Nanobody substitutions at a surface of NifB

The nanobody covered a patch of bacterial NifB, a nitrogenase iron-molybdenum cofactor biosynthesis protein, made up of an exposed strand edge, the helices on either side and the adjoining loops. The structures and binding effects described here were inferred by computation and were not observed experimentally.

Target sequence: MLIAVTSRDGREINQHFGHAERFLIYEVDGGDARLVDERKIERYCTGESDHSQRAHILSSIAGALVGCRALVCAQIGPGPLMELERLGLEAFTADGPIKATLVELAKVL

Starting nanobody: EVQLVESGGGQVETGGSLRLSCQASGSISSLNYIAWFRQRPGKEREFVATINMGDGSTTYGSSVKGRFTISRDNAKSTVYLQMNSLKPEDTAVYYCYAQGRLRKSWGQGTQVTVSS

Numbering runs sequentially along each chain and follows no antibody scheme. Each variant was compared with the template, meaning the best design up to that point.

The first variant, Y33→F in CDR1, was predicted to be harmless. Tyrosine had rested against target P78 and hydrogen-bonded to the backbone of target I76. Phenylalanine kept only the proline contact, suggesting that the ring mattered more than the hydroxyl. The template was unchanged.

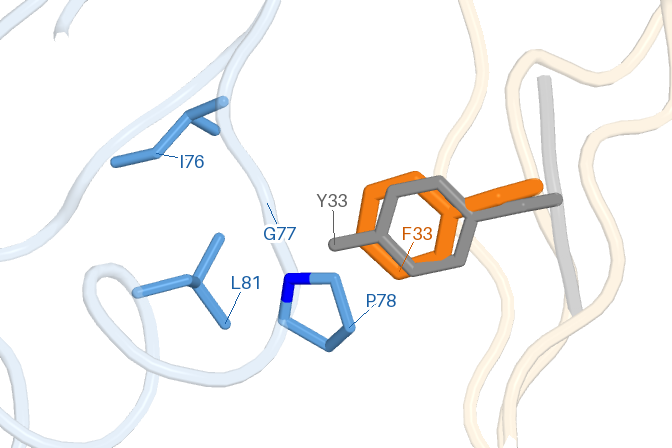
Y33→F near target I76, G77, P78 and L81, with the old side chain gray, the new one orange and target residues blue. Here and below, any dashes link polar atoms that lie close in one sampled model; the text follows the consensus of the predictions, so the two can differ.

Q99→A with R101→Y, both in CDR3, came out far behind in the prediction. Binder Q99 had lain against target T93, while binder R101 had touched target A94 and formed a salt bridge with target E104. The variant had no reliable pose, so the effects of shortening one side chain and removing the other's charge could not be separated.

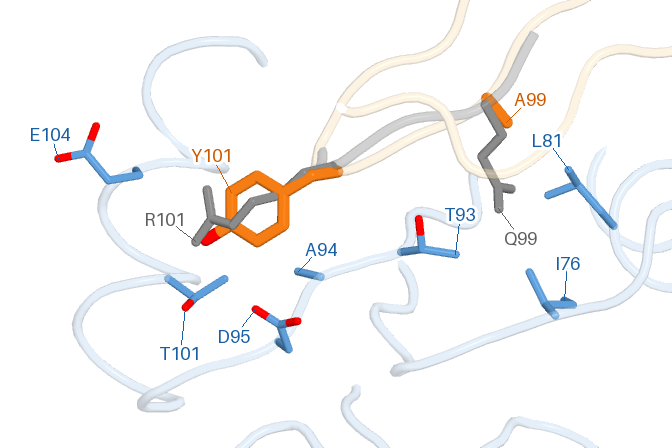
Q99→A and R101→Y with target T93, A94, D95 and E104.

Combining G100→R and L102→I in CDR3 was predicted to be very harmful. Both original residues had made backbone hydrogen bonds to T93 on the target strand, and the leucine side chain had nestled among target A94, T101, E104 and L105. No dependable complex emerged. Losing glycine's flexibility or moving the side-chain branch closer to the backbone could each have disturbed this arrangement.

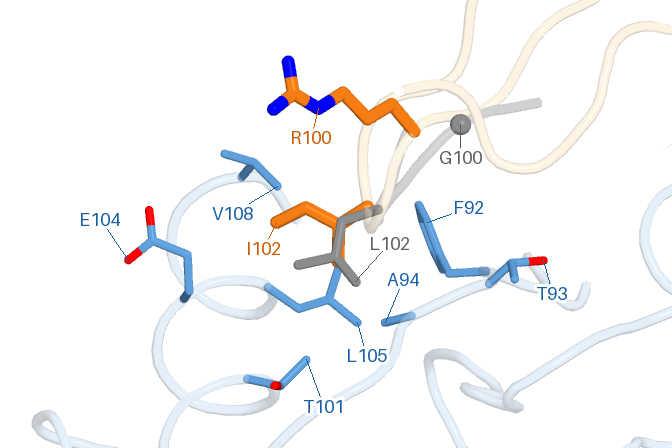
G100→R and L102→I with target F92, T93, A94, T101, E104 and L105.

With L102→M alone, the nanobody was predicted to bind more weakly. Methionine preserved the backbone bond and most of leucine's contacts but lost target T101. Binder R101 gained a salt bridge and a hydrogen bond to target D95, evidently without compensating. An unbranched chain may have filled the pocket less well.

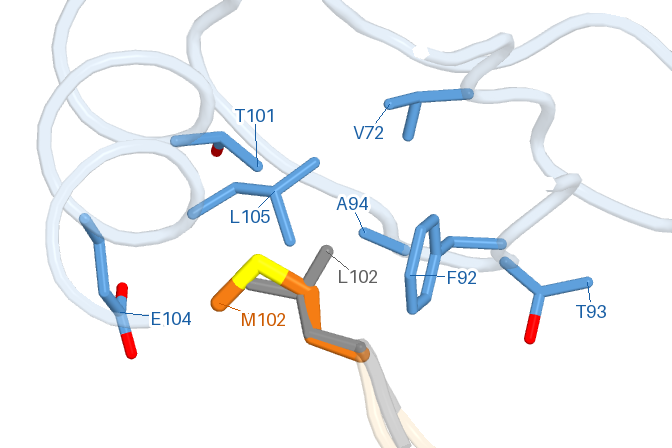
L102→M among target A94, T101, E104 and L105.

L102→K came out behind in the prediction. The nanobody adopted a different pose, in which lysine had no lasting target contact in place of leucine's pocket and backbone interactions. Burying a charge there was probably unfavorable, even with target E104 nearby.

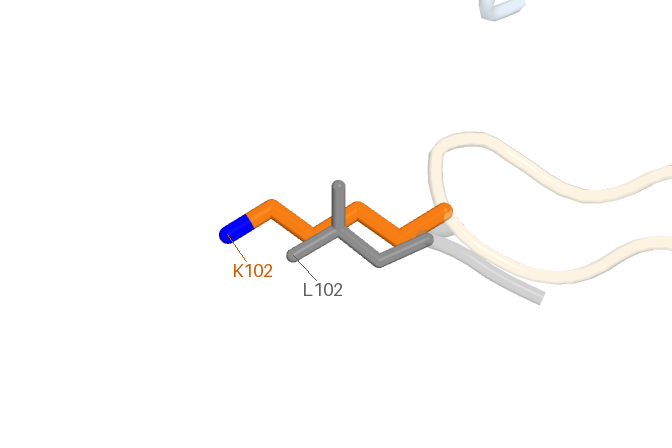
L102→K, with the old binder laid onto the new pose and no target residue close enough to draw.

The L102→Y variant was predicted to bind much more weakly. It could not be placed on the target with confidence, so tyrosine's contacts were unknown. A rigid ring with a polar tip may have been too bulky for the space that leucine occupied.

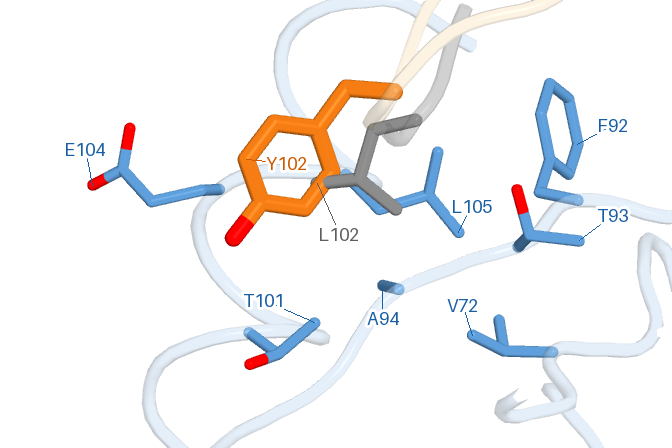
L102→Y beside target V72, F92, A94, T101 and L105.

Y33→W together with Q99→H came out ahead in the prediction. Tryptophan retained the bond to the target's I76 backbone and the contact with P78, and its broader ring also reached G77 and L81. Where glutamine had simply touched target T93, histidine hydrogen-bonded to it and lay against target L81 and F92. Both rings offered flat surface and a polar group, which plausibly suited this region, though neither substitution was tested alone. This variant became the template.

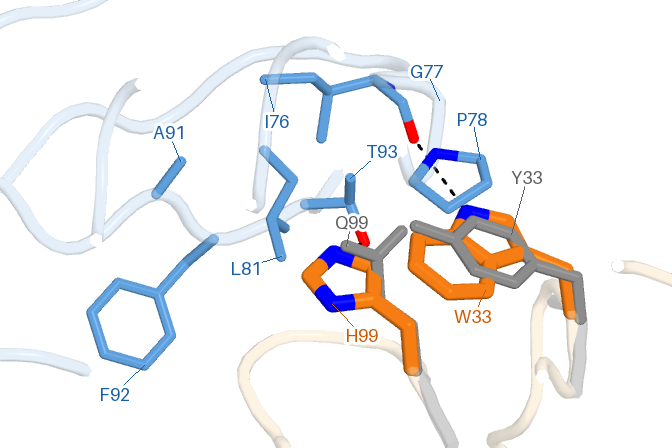
Y33→W and Q99→H with target I76, G77, P78, L81, F92 and T93.

W33→R paired with G100→K was predicted to be very harmful. Arginine kept only P78 of tryptophan's target contacts. Lysine merely grazed target T93, as glycine did in this template, and binder H99 lost its hydrogen bond to that residue. New contacts from binder A35, R101 and K104 did not make up the difference. Replacing a broad ring with a charged chain over a nonpolar patch was a likely cause, but the lysine may have contributed.

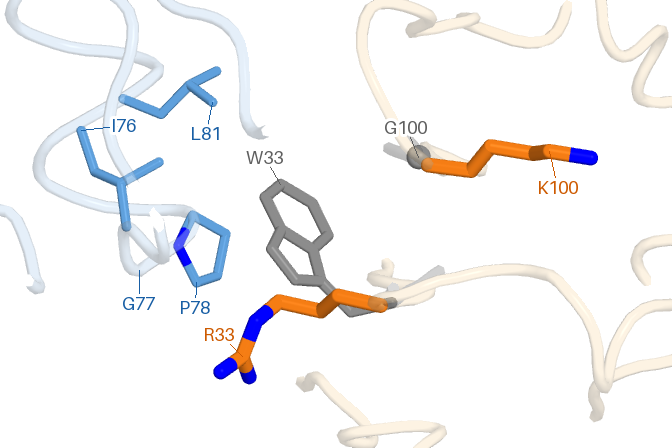
W33→R and G100→K with target I76, G77, P78 and L81.

S29→L in CDR1 and G56→D in CDR2 were together predicted to be helpful. Neither position touched the target consistently before or after, so the contacts did not explain the gain. Both substitutions were carried into the template.

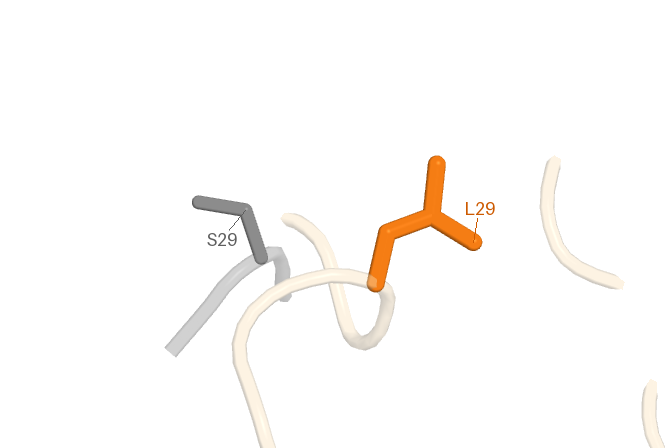
S29→L, with no target residue near enough to be shown.

The R103→S variant, changed in CDR3, was predicted to bind more tightly. Arginine and serine each only brushed target F92, leaving no clear explanation in the contacts. Shedding a long, charged side chain that did little may have helped the loop settle. The template now included S103.

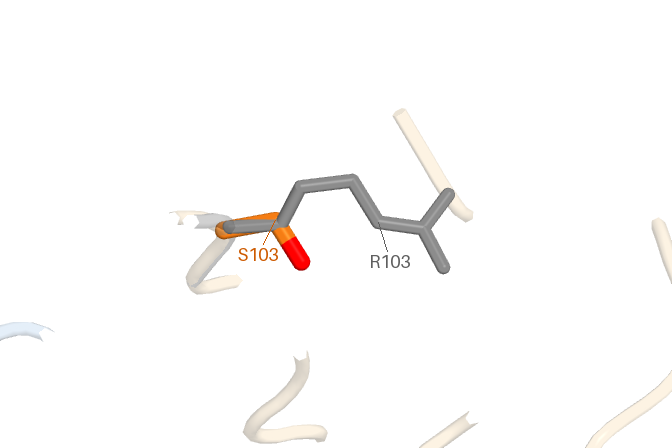
R103→S, with no target residue within drawing range.

L102→K with S103→G fell far behind in the prediction. Leucine's pocket contacts and serine's light touch on target F92 gave way to an uncertain pose. Lysine had already been unfavorable alone, and glycine may have loosened the loop further.

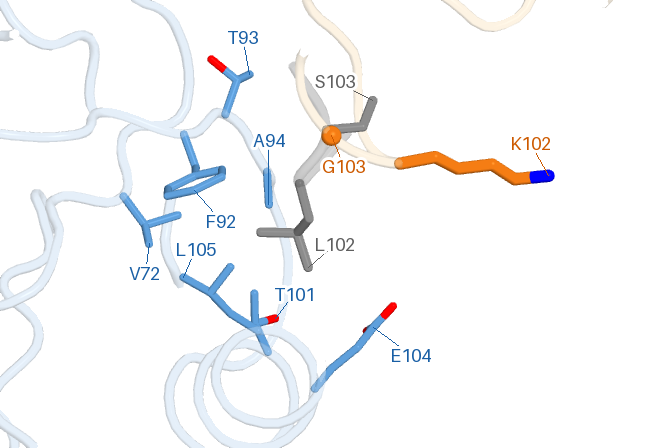
L102→K and S103→G, laid onto the earlier design's pose, with target F92, T93, A94, T101, E104 and L105.

On its own, L102→R was predicted to weaken binding greatly, and no credible binding mode was found. As with lysine, a long, positively charged chain seemed poorly suited to the largely nonpolar surfaces that had surrounded leucine.

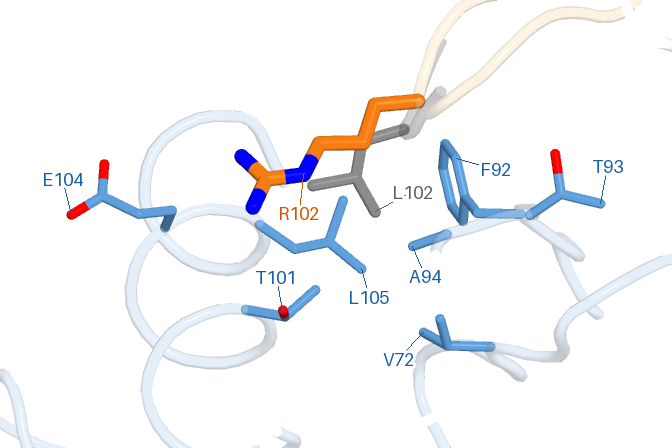
L102→R near target A94, T101, E104 and L105.

The combination of G100→E and L102→K came out far behind in the prediction. It put charges at both a position that skimmed target T93 and the one that filled the pocket, and the pose was unresolved. Glutamate did not rescue the lysine substitution, but its own effect remained unknown.

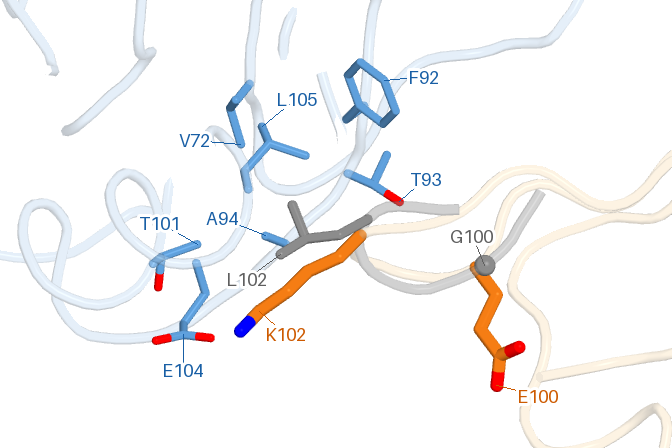
G100→E and L102→K with target T93, A94, T101, E104 and L105.

For A35→S in CDR1 with L102→I, the prediction was much weaker binding. Alanine had sat at the fringe of target P78, and leucine in its usual pocket; the variant gave no trustworthy placement. Both isoleucine variants thus fared poorly, hinting that shape mattered as well as hydrophobicity, although each carried another substitution.

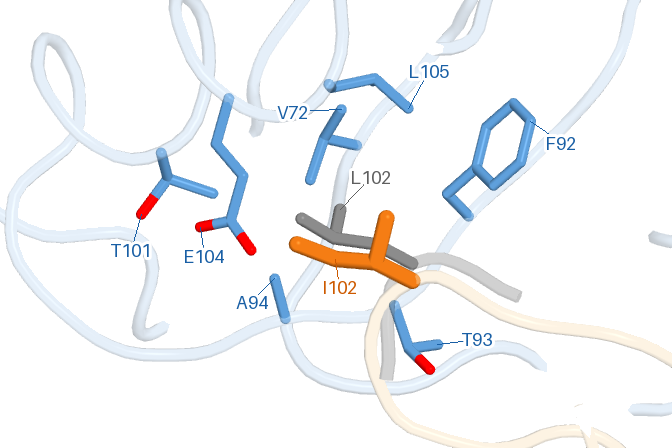
L102→I among target V72, A94, T101, E104 and L105.

H99→I with R101→Y was predicted to be harmless, and the template stayed as it was. Isoleucine gave up the hydrogen bond to target T93 but pressed against it and F92, while binder G100 regained its backbone bond to T93. Tyrosine kept the contact with target A94 and replaced the salt bridge to target E104 with a hydrogen bond and packing. The bridge therefore appeared dispensable here. This cast suspicion on alanine in the earlier Q99→A, R101→Y pair, though that template was different.

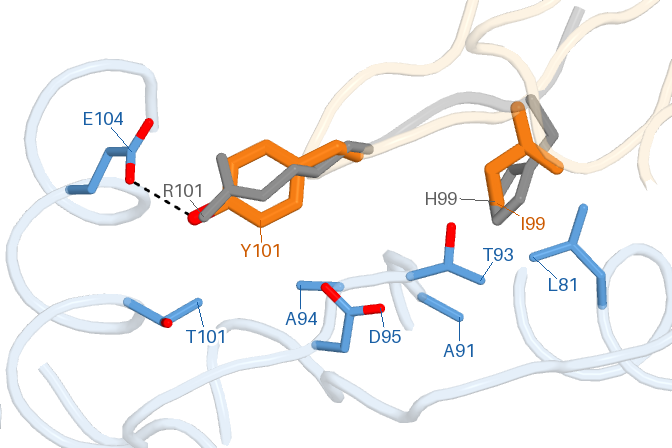
H99→I and R101→Y with target L81, T93, A94 and E104.

Y97→R with L102→F, both in CDR3, was predicted to be very harmful. Arginine exchanged tyrosine's contact with target L81 for a salt bridge to target E85. Phenylalanine kept leucine's backbone bond and all its pocket neighbors, and binder N32, A35 and H99 picked up contacts. The loss of aromatic cover on L81 or crowding in the pocket could have outweighed these gains, but the contacts did not settle which.

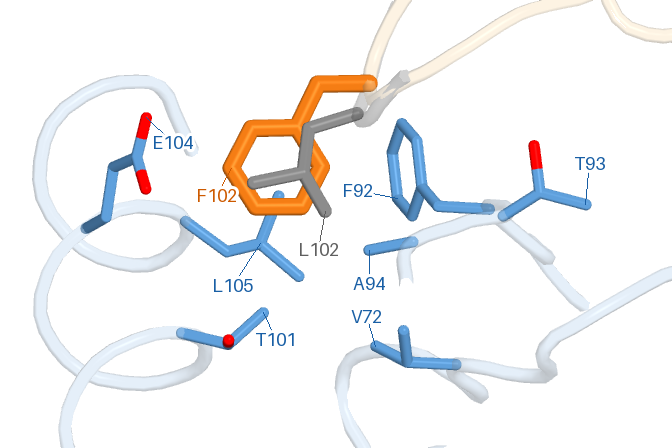
L102→F among target V72, F92, A94, T101 and L105.

The best design overall was the template reached with R103→S, which also carried S29→L, Y33→W, G56→D and Q99→H. It came out far ahead of the starting nanobody in the prediction, with a confidently modelled interface.

Final nanobody: EVQLVESGGGQVETGGSLRLSCQASGSILSLNWIAWFRQRPGKEREFVATINMGDDSTTYGSSVKGRFTISRDNAKSTVYLQMNSLKPEDTAVYYCYAHGRLSKSWGQGTQVTVSS

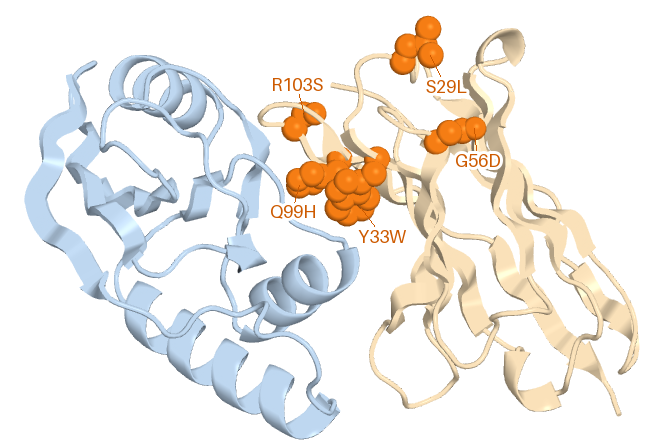
The whole final complex, with the target pale blue, the binder pale orange and side chains that differ from the start as orange spheres.

The predictions favored leucine at binder position 102, with its backbone bonded to target T93 and its side chain among target A94, T101, E104 and L105. Every variant that replaced it fell behind, including single substitutions to methionine, lysine, arginine and tyrosine. They also favored an aromatic ring at binder 33 over target P78, best of all tryptophan paired with H99 bonding to target T93. Binder 99 and 101 had some latitude, since isoleucine and tyrosine together matched histidine and arginine. Serine was preferred to arginine at binder 103, and the L29 and D56 pair helped without direct contact.

Binder F37, F47, T50, Y97 and W106 covered target P78, L81 and M82, while binder E44 and K104 formed salt bridges with target R86 and with E85 and E90, respectively. None of these was varied alone. The predictions argued most clearly against charge in the leucine pocket and, less certainly because the substitutions came in pairs, against arginine at binder 33 or 97 and long, charged replacements for binder G100.